Substitutions in a minibinder against a Streptomyces putative restriction endonuclease domain-containing protein

Target sequence: MIVEVLSPGHDGTERDREPKRRAYAGAGIPVYVLIDDYDGHGTVTVLAAPRPDEAVYTDVHRVAYGIDVIIPEGPAKGFVIGEAITGPARGA

Starting 67-residue minibinder: NNSNSYRLVLDGEEEVEVDGKIVKVPRIQVYQLSGDKELSPSAKRIFERLVPELRKFLEAEAAAAAN

Predicted starting complex, target first:
Amino acid sequence: MIVEVLSPGHDGTERDREPKRRAYAGAGIPVYVLIDDYDGHGTVTVLAAPRPDEAVYTDVHRVAYGIDVIIPEGPAKGFVIGEAITGPARGA
Amino acid sequence: NNSNSYRLVLDGEEEVEVDGKIVKVPRIQVYQLSGDKELSPSAKRIFERLVPELRKFLEAEAAAAAN
Repeated sequence: MIVEVLSPGHDGTERDREPKRRAYAGAGIPVYVLIDDYDGHGTVTVLAAPRPDEAVYTDVHRVAYGIDVIIPEGPAKGFVIGEAITGPARGA
Repeated sequence: NNSNSYRLVLDGEEEVEVDGKIVKVPRIQVYQLSGDKELSPSAKRIFERLVPELRKFLEAEAAAAAN
């Protein structure tokens, strides 16, 4: 499992996300978690069920900060990322 | 150029003592991915909460599986 936390204020962050997702899926990483603080709204994206030959994840779950998301597979299956980690929702 | 981030990787296992028992827990590796800058304060706080919570969860799961 890989978890990345992205900082606010980086204009190129969105362009860099797609190459990373493809690289991790291509390597067969079972779960990739992106905690995106970039736009000031805050989201958690959980990517799972990789297809390495196609370099894609087939399961995608995204929630706002403060909303629970459960790691669906891998060495941390069942771990909850919620308000205790992200803090409260920052608006919609 | 915009890679000010923390990366947490679960790779391999390590042995730890939980309640007097030696159990195998997924190994947590932490990397800071940046040029010359620190993460924003908000991103740093999130990562500082994430690591202890994940470690606590992994140790509890390993201890439960050992019973």

The site on the target, a putative restriction endonuclease domain-containing protein, combined an exposed strand with a largely hydrophobic patch. Binder Asn4, Tyr6, Leu8 and Leu10, in and just before the first strand, made backbone hydrogen bonds to target Ser7, Val5, Val3 and Met1, respectively. The binder's helix covered the patch, which included target Ile35, Tyr65, Phe79 and Ile85. All structures and outcomes here were computed, and none was checked by experiment.

In round 1, D19E/S42R left predicted binding about the same. Binder Arg42, in the helix, replaced a hydrogen bond to target Asp37 with a salt bridge and reached Tyr65, but its closeness to target Arg90 may have offset these additions. Binder position 19 stayed clear of the target. The starting design remained the running best.

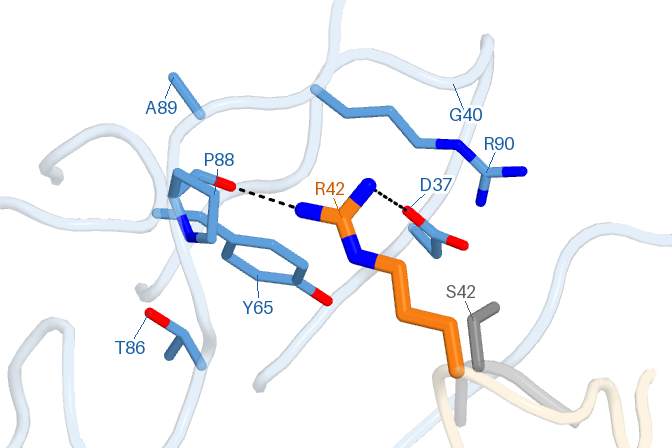
S42R near target Asp37, Tyr65 and Arg90, with the old side chain gray, the new one orange and target residues blue. In every panel, a dashed line is a polar contact in that particular model; the discussion ignores those that don't recur across predictions.

Round 2 tried L8V, which made no appreciable predicted difference and was not kept. The shorter side chain no longer rested against target Val3, but the backbone hydrogen bond survived, suggesting that strand pairing mattered more here than side-chain reach.

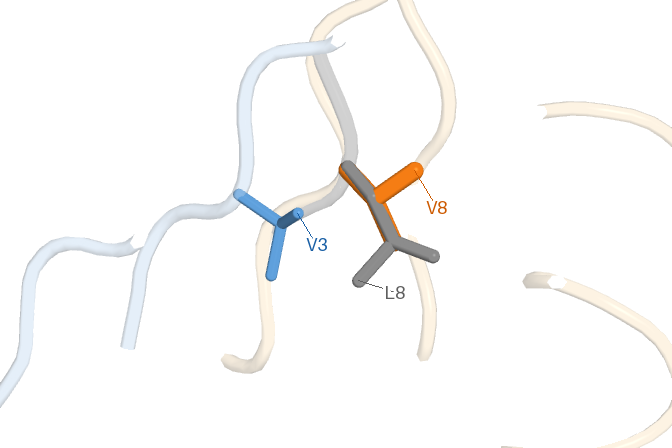
L8V beside target Val3.

S5G, in round 3, gave a better predicted binder and became the running best. Binder Ser5 had leaned on target Leu6, whereas glycine only grazed that stretch of strand. The contacts did not explain the gain, although glycine's backbone freedom may have eased the pairing.

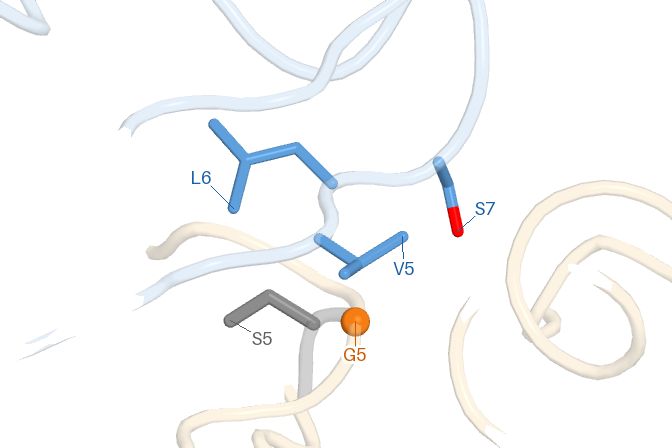
S5G opposite target Val5, Leu6 and Ser7.

Round 4 introduced N4H/I46E, and the prediction was essentially unchanged. Binder His4 kept the backbone bond to target Ser7. Binder Glu46 gave up isoleucine's packing against target Val5, Ile35 and Thr86 for a hydrogen bond to Tyr65 and a salt bridge to Arg90, close to the like-charged Asp37. Polar gains plausibly balanced hydrophobic losses, and the pair was dropped.

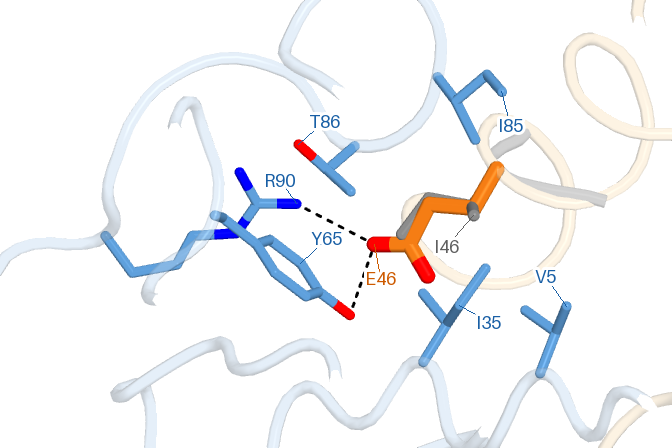
I46E among target Val5, Ile35, Tyr65 and Arg90.

In round 5, G5S/V9I brought a predicted loss. The restored binder serine lay against target Leu6 again, while binder Ile9, like valine before it, scarcely met target Met1 and Ile2. Reversal of round 3 was the likeliest cause, though V9I could have contributed.

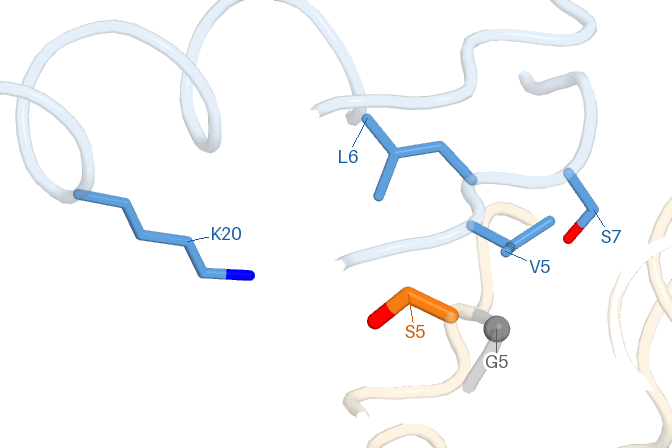
G5S near target Val5, Leu6, Ser7 and Lys20.

R7V/R49L made a poorer predicted binder in round 6. Binder Arg7 had formed a salt bridge with target Glu4, hydrogen-bonded to Tyr24 and covered Ile2; valine retained only packing against Glu4. Binder position 49 touched target Ile85 before and after. The lost polar contacts were a possible cause, but neither substitution was tested alone.

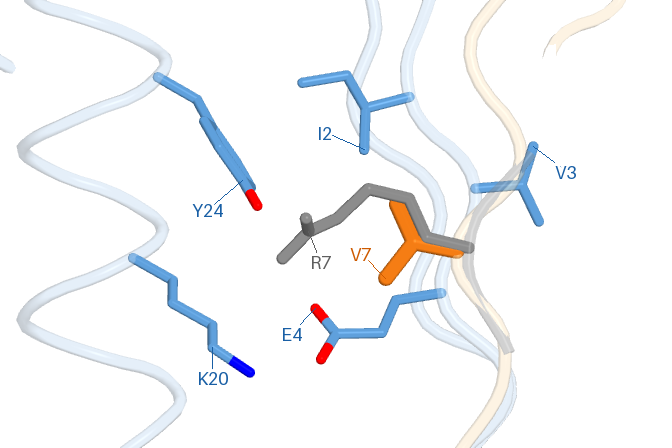
R7V facing target Ile2, Glu4, Lys20 and Tyr24.

Round 7 tested S3Y, with a neutral predicted result. In the binder's N-terminal loop, a hydrogen bond to target Lys20 gave way to one with the backbone of target Gly12, apparently an even trade. The running best kept its serine.

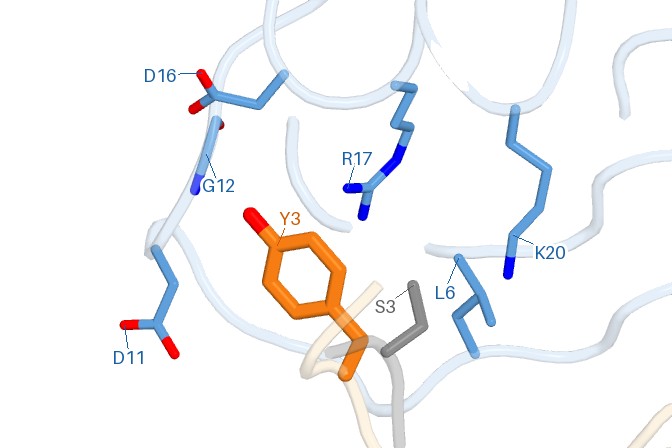
S3Y near target Gly12, Asp16, Arg17 and Lys20.

With Y6V/I46L in round 8, predicted binding again held level. Binder Val6 preserved the backbone bond to target Val5, and binder Leu46 filled isoleucine's hydrophobic site while also reaching target Ile85. Nearby, binder Phe47 and Leu50 lost contact with target Val5 and Val3, respectively. Neither substitution was retained.

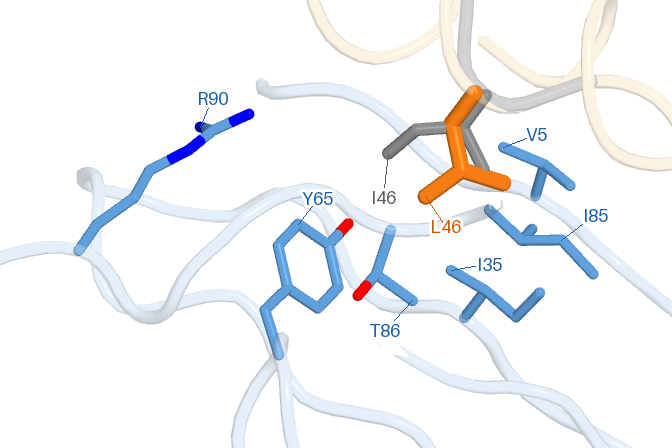
I46L among target Val5, Ile35, Tyr65, Ile85 and Thr86.

Round 9, R7G/S42V, produced neither a predicted gain nor a loss and was set aside. Glycine removed all the side-chain interactions of binder Arg7, and position 42 remained marginal. New contacts may have compensated: binder Tyr31 hydrogen-bonded to target Glu4, while binder Val9 and Leu54 met target Ile2 and Met1. Losing the arginine therefore seemed insufficient by itself to explain round 6.

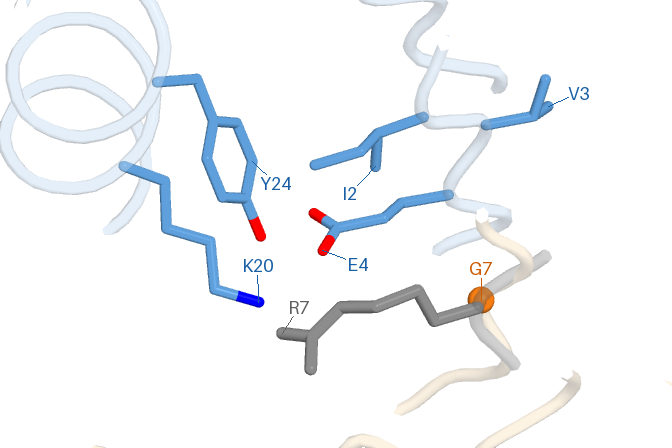
R7G opposite target Ile2, Glu4, Lys20 and Tyr24.

In round 10, N4D/A43T was predicted to bind about as well as the running best, which stood. Binder Asp4 maintained the backbone bond to target Ser7. Binder Thr43 added a contact with target Val5 to alanine's existing one with Ser7, without evident benefit.

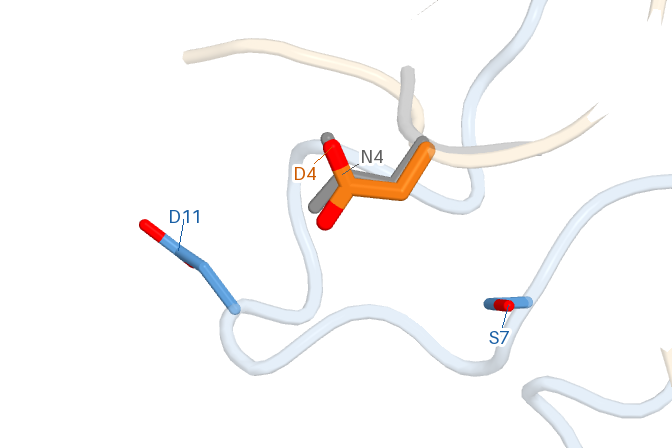
N4D beside target Ser7 and Asp11.

Y6W/V9W followed in round 11 and gave a predicted loss. Binder Trp6 still paired with the backbone of target Val5, and binder Trp9 gained packing against target Ile2. These contacts did not account for the result; two bulky rings may simply have suited the strand poorly.

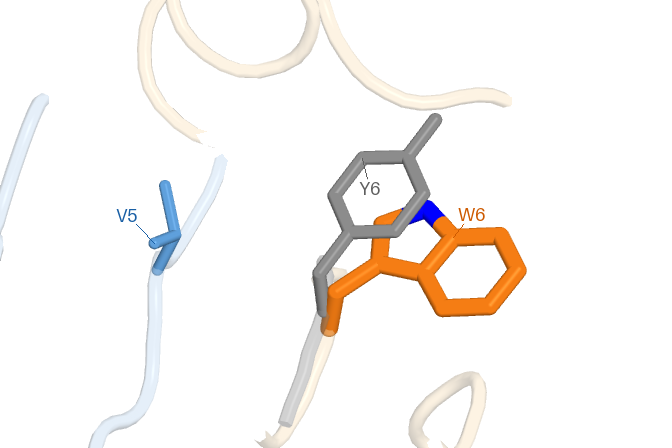
Y6W beside target Val5.

Round 12 combined K37Q/I46Y and yielded a poorer predicted binder. Binder Tyr46 kept isoleucine's packing and added hydrogen bonds to target Asp37 and Arg90. However, binder Ser40 lost its bond to target Ser7, and binder position 37 lost a faint contact with target His10. The larger ring may have displaced the loop before the helix, though the two substitutions were not separated.

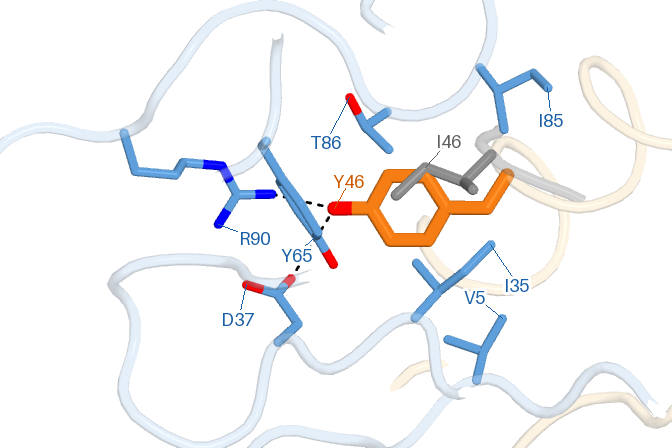
I46Y among target Val5, Ile35, Asp37, Tyr65 and Arg90.

In round 13, N1S/S3Y delivered a predicted gain and became the running best. Binder Ser1 gave up asparagine's glancing contacts with target Asp11, Gly12 and Asp16. In place of serine's hydrogen bond to target Lys20, binder Tyr3 settled against target Leu6, Asp16, Arg17 and Lys20, whose aliphatic portions can cradle a ring. Since S3Y alone had been neutral, N1S appeared to matter, perhaps by letting the tyrosine find this seat.

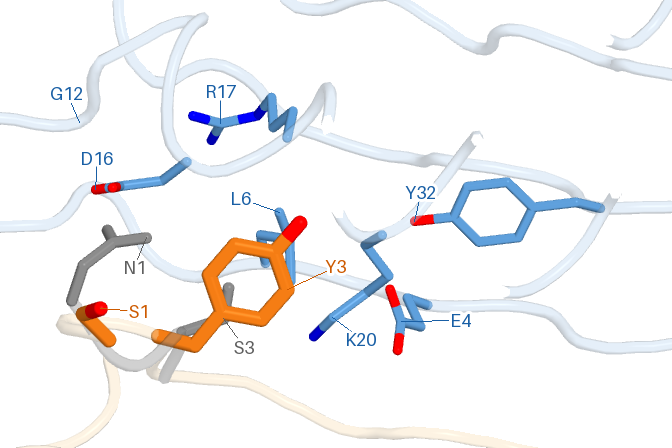
N1S/S3Y with target Leu6, Asp16, Arg17 and Lys20.

L10A/L50G, in round 14, was a poorer predicted binder. Binder Ala10 held on to target Met1 but no longer reached Pro75. Binder Gly50 lost leucine's packing against target Val3, Phe79 and Ile85. Both changes stripped hydrophobic surface from the interface, a likely cause that could not be assigned to either alone.

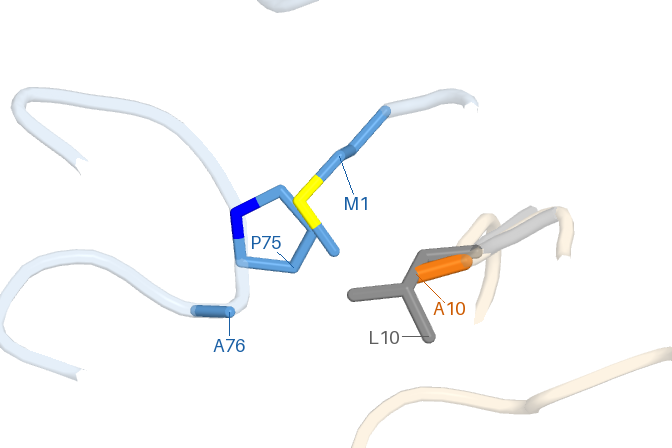
L10A near target Met1, Pro75 and Ala76.

Round 15 brought N2D/E53L and no real change in predicted binding. Binder Asp2 lost a slight contact with target Asp11. Binder Leu53 covered target Phe79 and Ile85, as glutamate had, and added Ala84, so glutamate's aliphatic stem may already have sufficed. The pair was not carried forward.

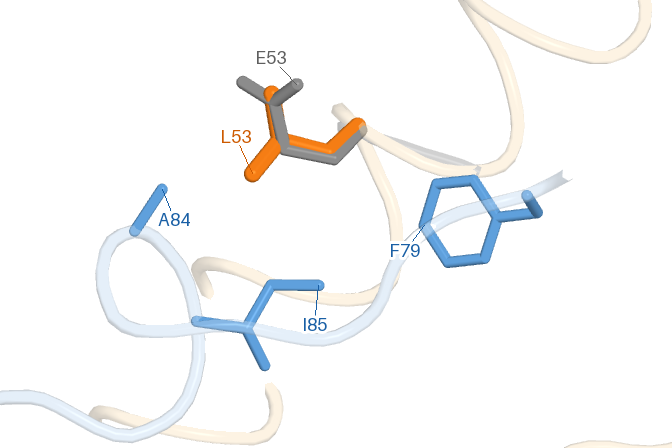
E53L against target Phe79, Ala84 and Ile85.

N2R/G5L left the prediction level in round 16, and the running best stood. Binder Arg2 stayed at the fringe of target Asp11. Binder Leu5 gained packing against target Glu4 and Leu6, while binder Tyr3 lost its hold on Leu6 and Lys20. The two side chains may have competed for one surface, and glycine was evidently not the only workable residue.

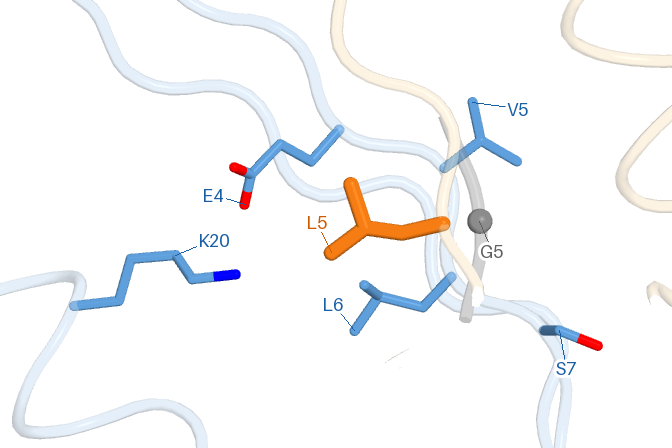
G5L near target Glu4, Leu6 and Lys20.

Round 17 applied N4S/N67Q, giving a better predicted binder and a new running best. Binder Ser4 made the same backbone bond to target Ser7 as asparagine, position 67 stayed off the target, and binder Lys37 ceased to rest on target His10. The contacts offered no explanation, and neither substitution could be credited alone.

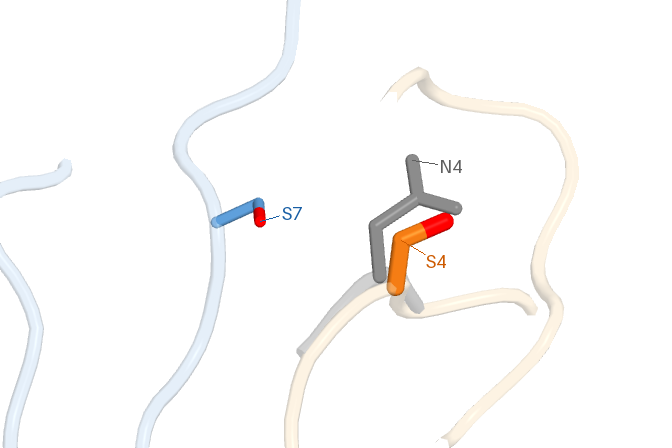
N4S beside target Ser7.

In round 18, G5D/F47W resulted in a predicted loss. Binder Trp47 extended phenylalanine's contact with target Val5 to Val3 and Glu4, while binder Asp5 found no steady partner. Binder Ser4 and Tyr6 lost their backbone bonds to target Ser7 and Val5. Either aspartate, a poor strand former, or the bulkier ring could have loosened the pairing.

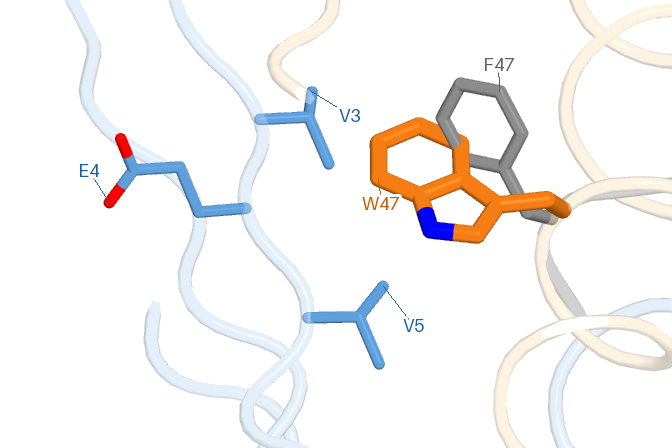
F47W against target Val3, Glu4 and Val5.

The best design overall came from round 17 and carried N1S/S3Y/N4S/S5G/N67Q. It was a far better predicted binder than the start, with a confidently modelled interface.

Final sequence: SNYSGYRLVLDGEEEVEVDGKIVKVPRIQVYQLSGDKELSPSAKRIFERLVPELRKFLEAEAAAAAQ

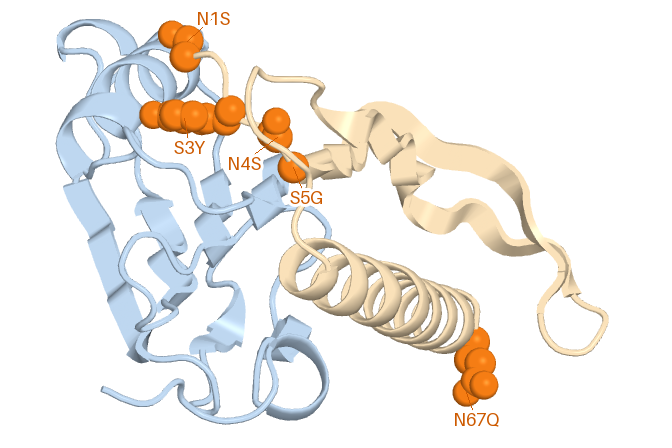
The final complex, with the target pale blue, the binder pale orange and side chains that differ from the start as orange spheres.

The predictions favored a binder that paired with the target strand from Met1 to Ser7 through the backbone of binder positions 4, 6, 8 and 10. Side chains at 4, 6 and 8 had some latitude. At the binder's N-terminus, the favored arrangement was glycine at 5 and tyrosine at 3 accompanied by Ser1, with the ring against target Leu6, Asp16, Arg17 and Lys20. Binder Ser4 was favored jointly with Gln67.

Over the hydrophobic patch, the predictions favored retaining binder Leu10 and Leu50, with isoleucine or leucine at 46, although glutamate was tolerated there. Binder Leu54, Phe57 and Leu58 covered the region of target Ala76 and Phe79 but were never varied. The changes to avoid, all seen in pairs, were trimming binder positions 10 and 50, tryptophans at 6 and 9, R7V/R49L, K37Q/I46Y, G5S/V9I and G5D/F47W. Extra side-chain contacts brought no predicted gain when existing bonds to the target strand were lost along the way.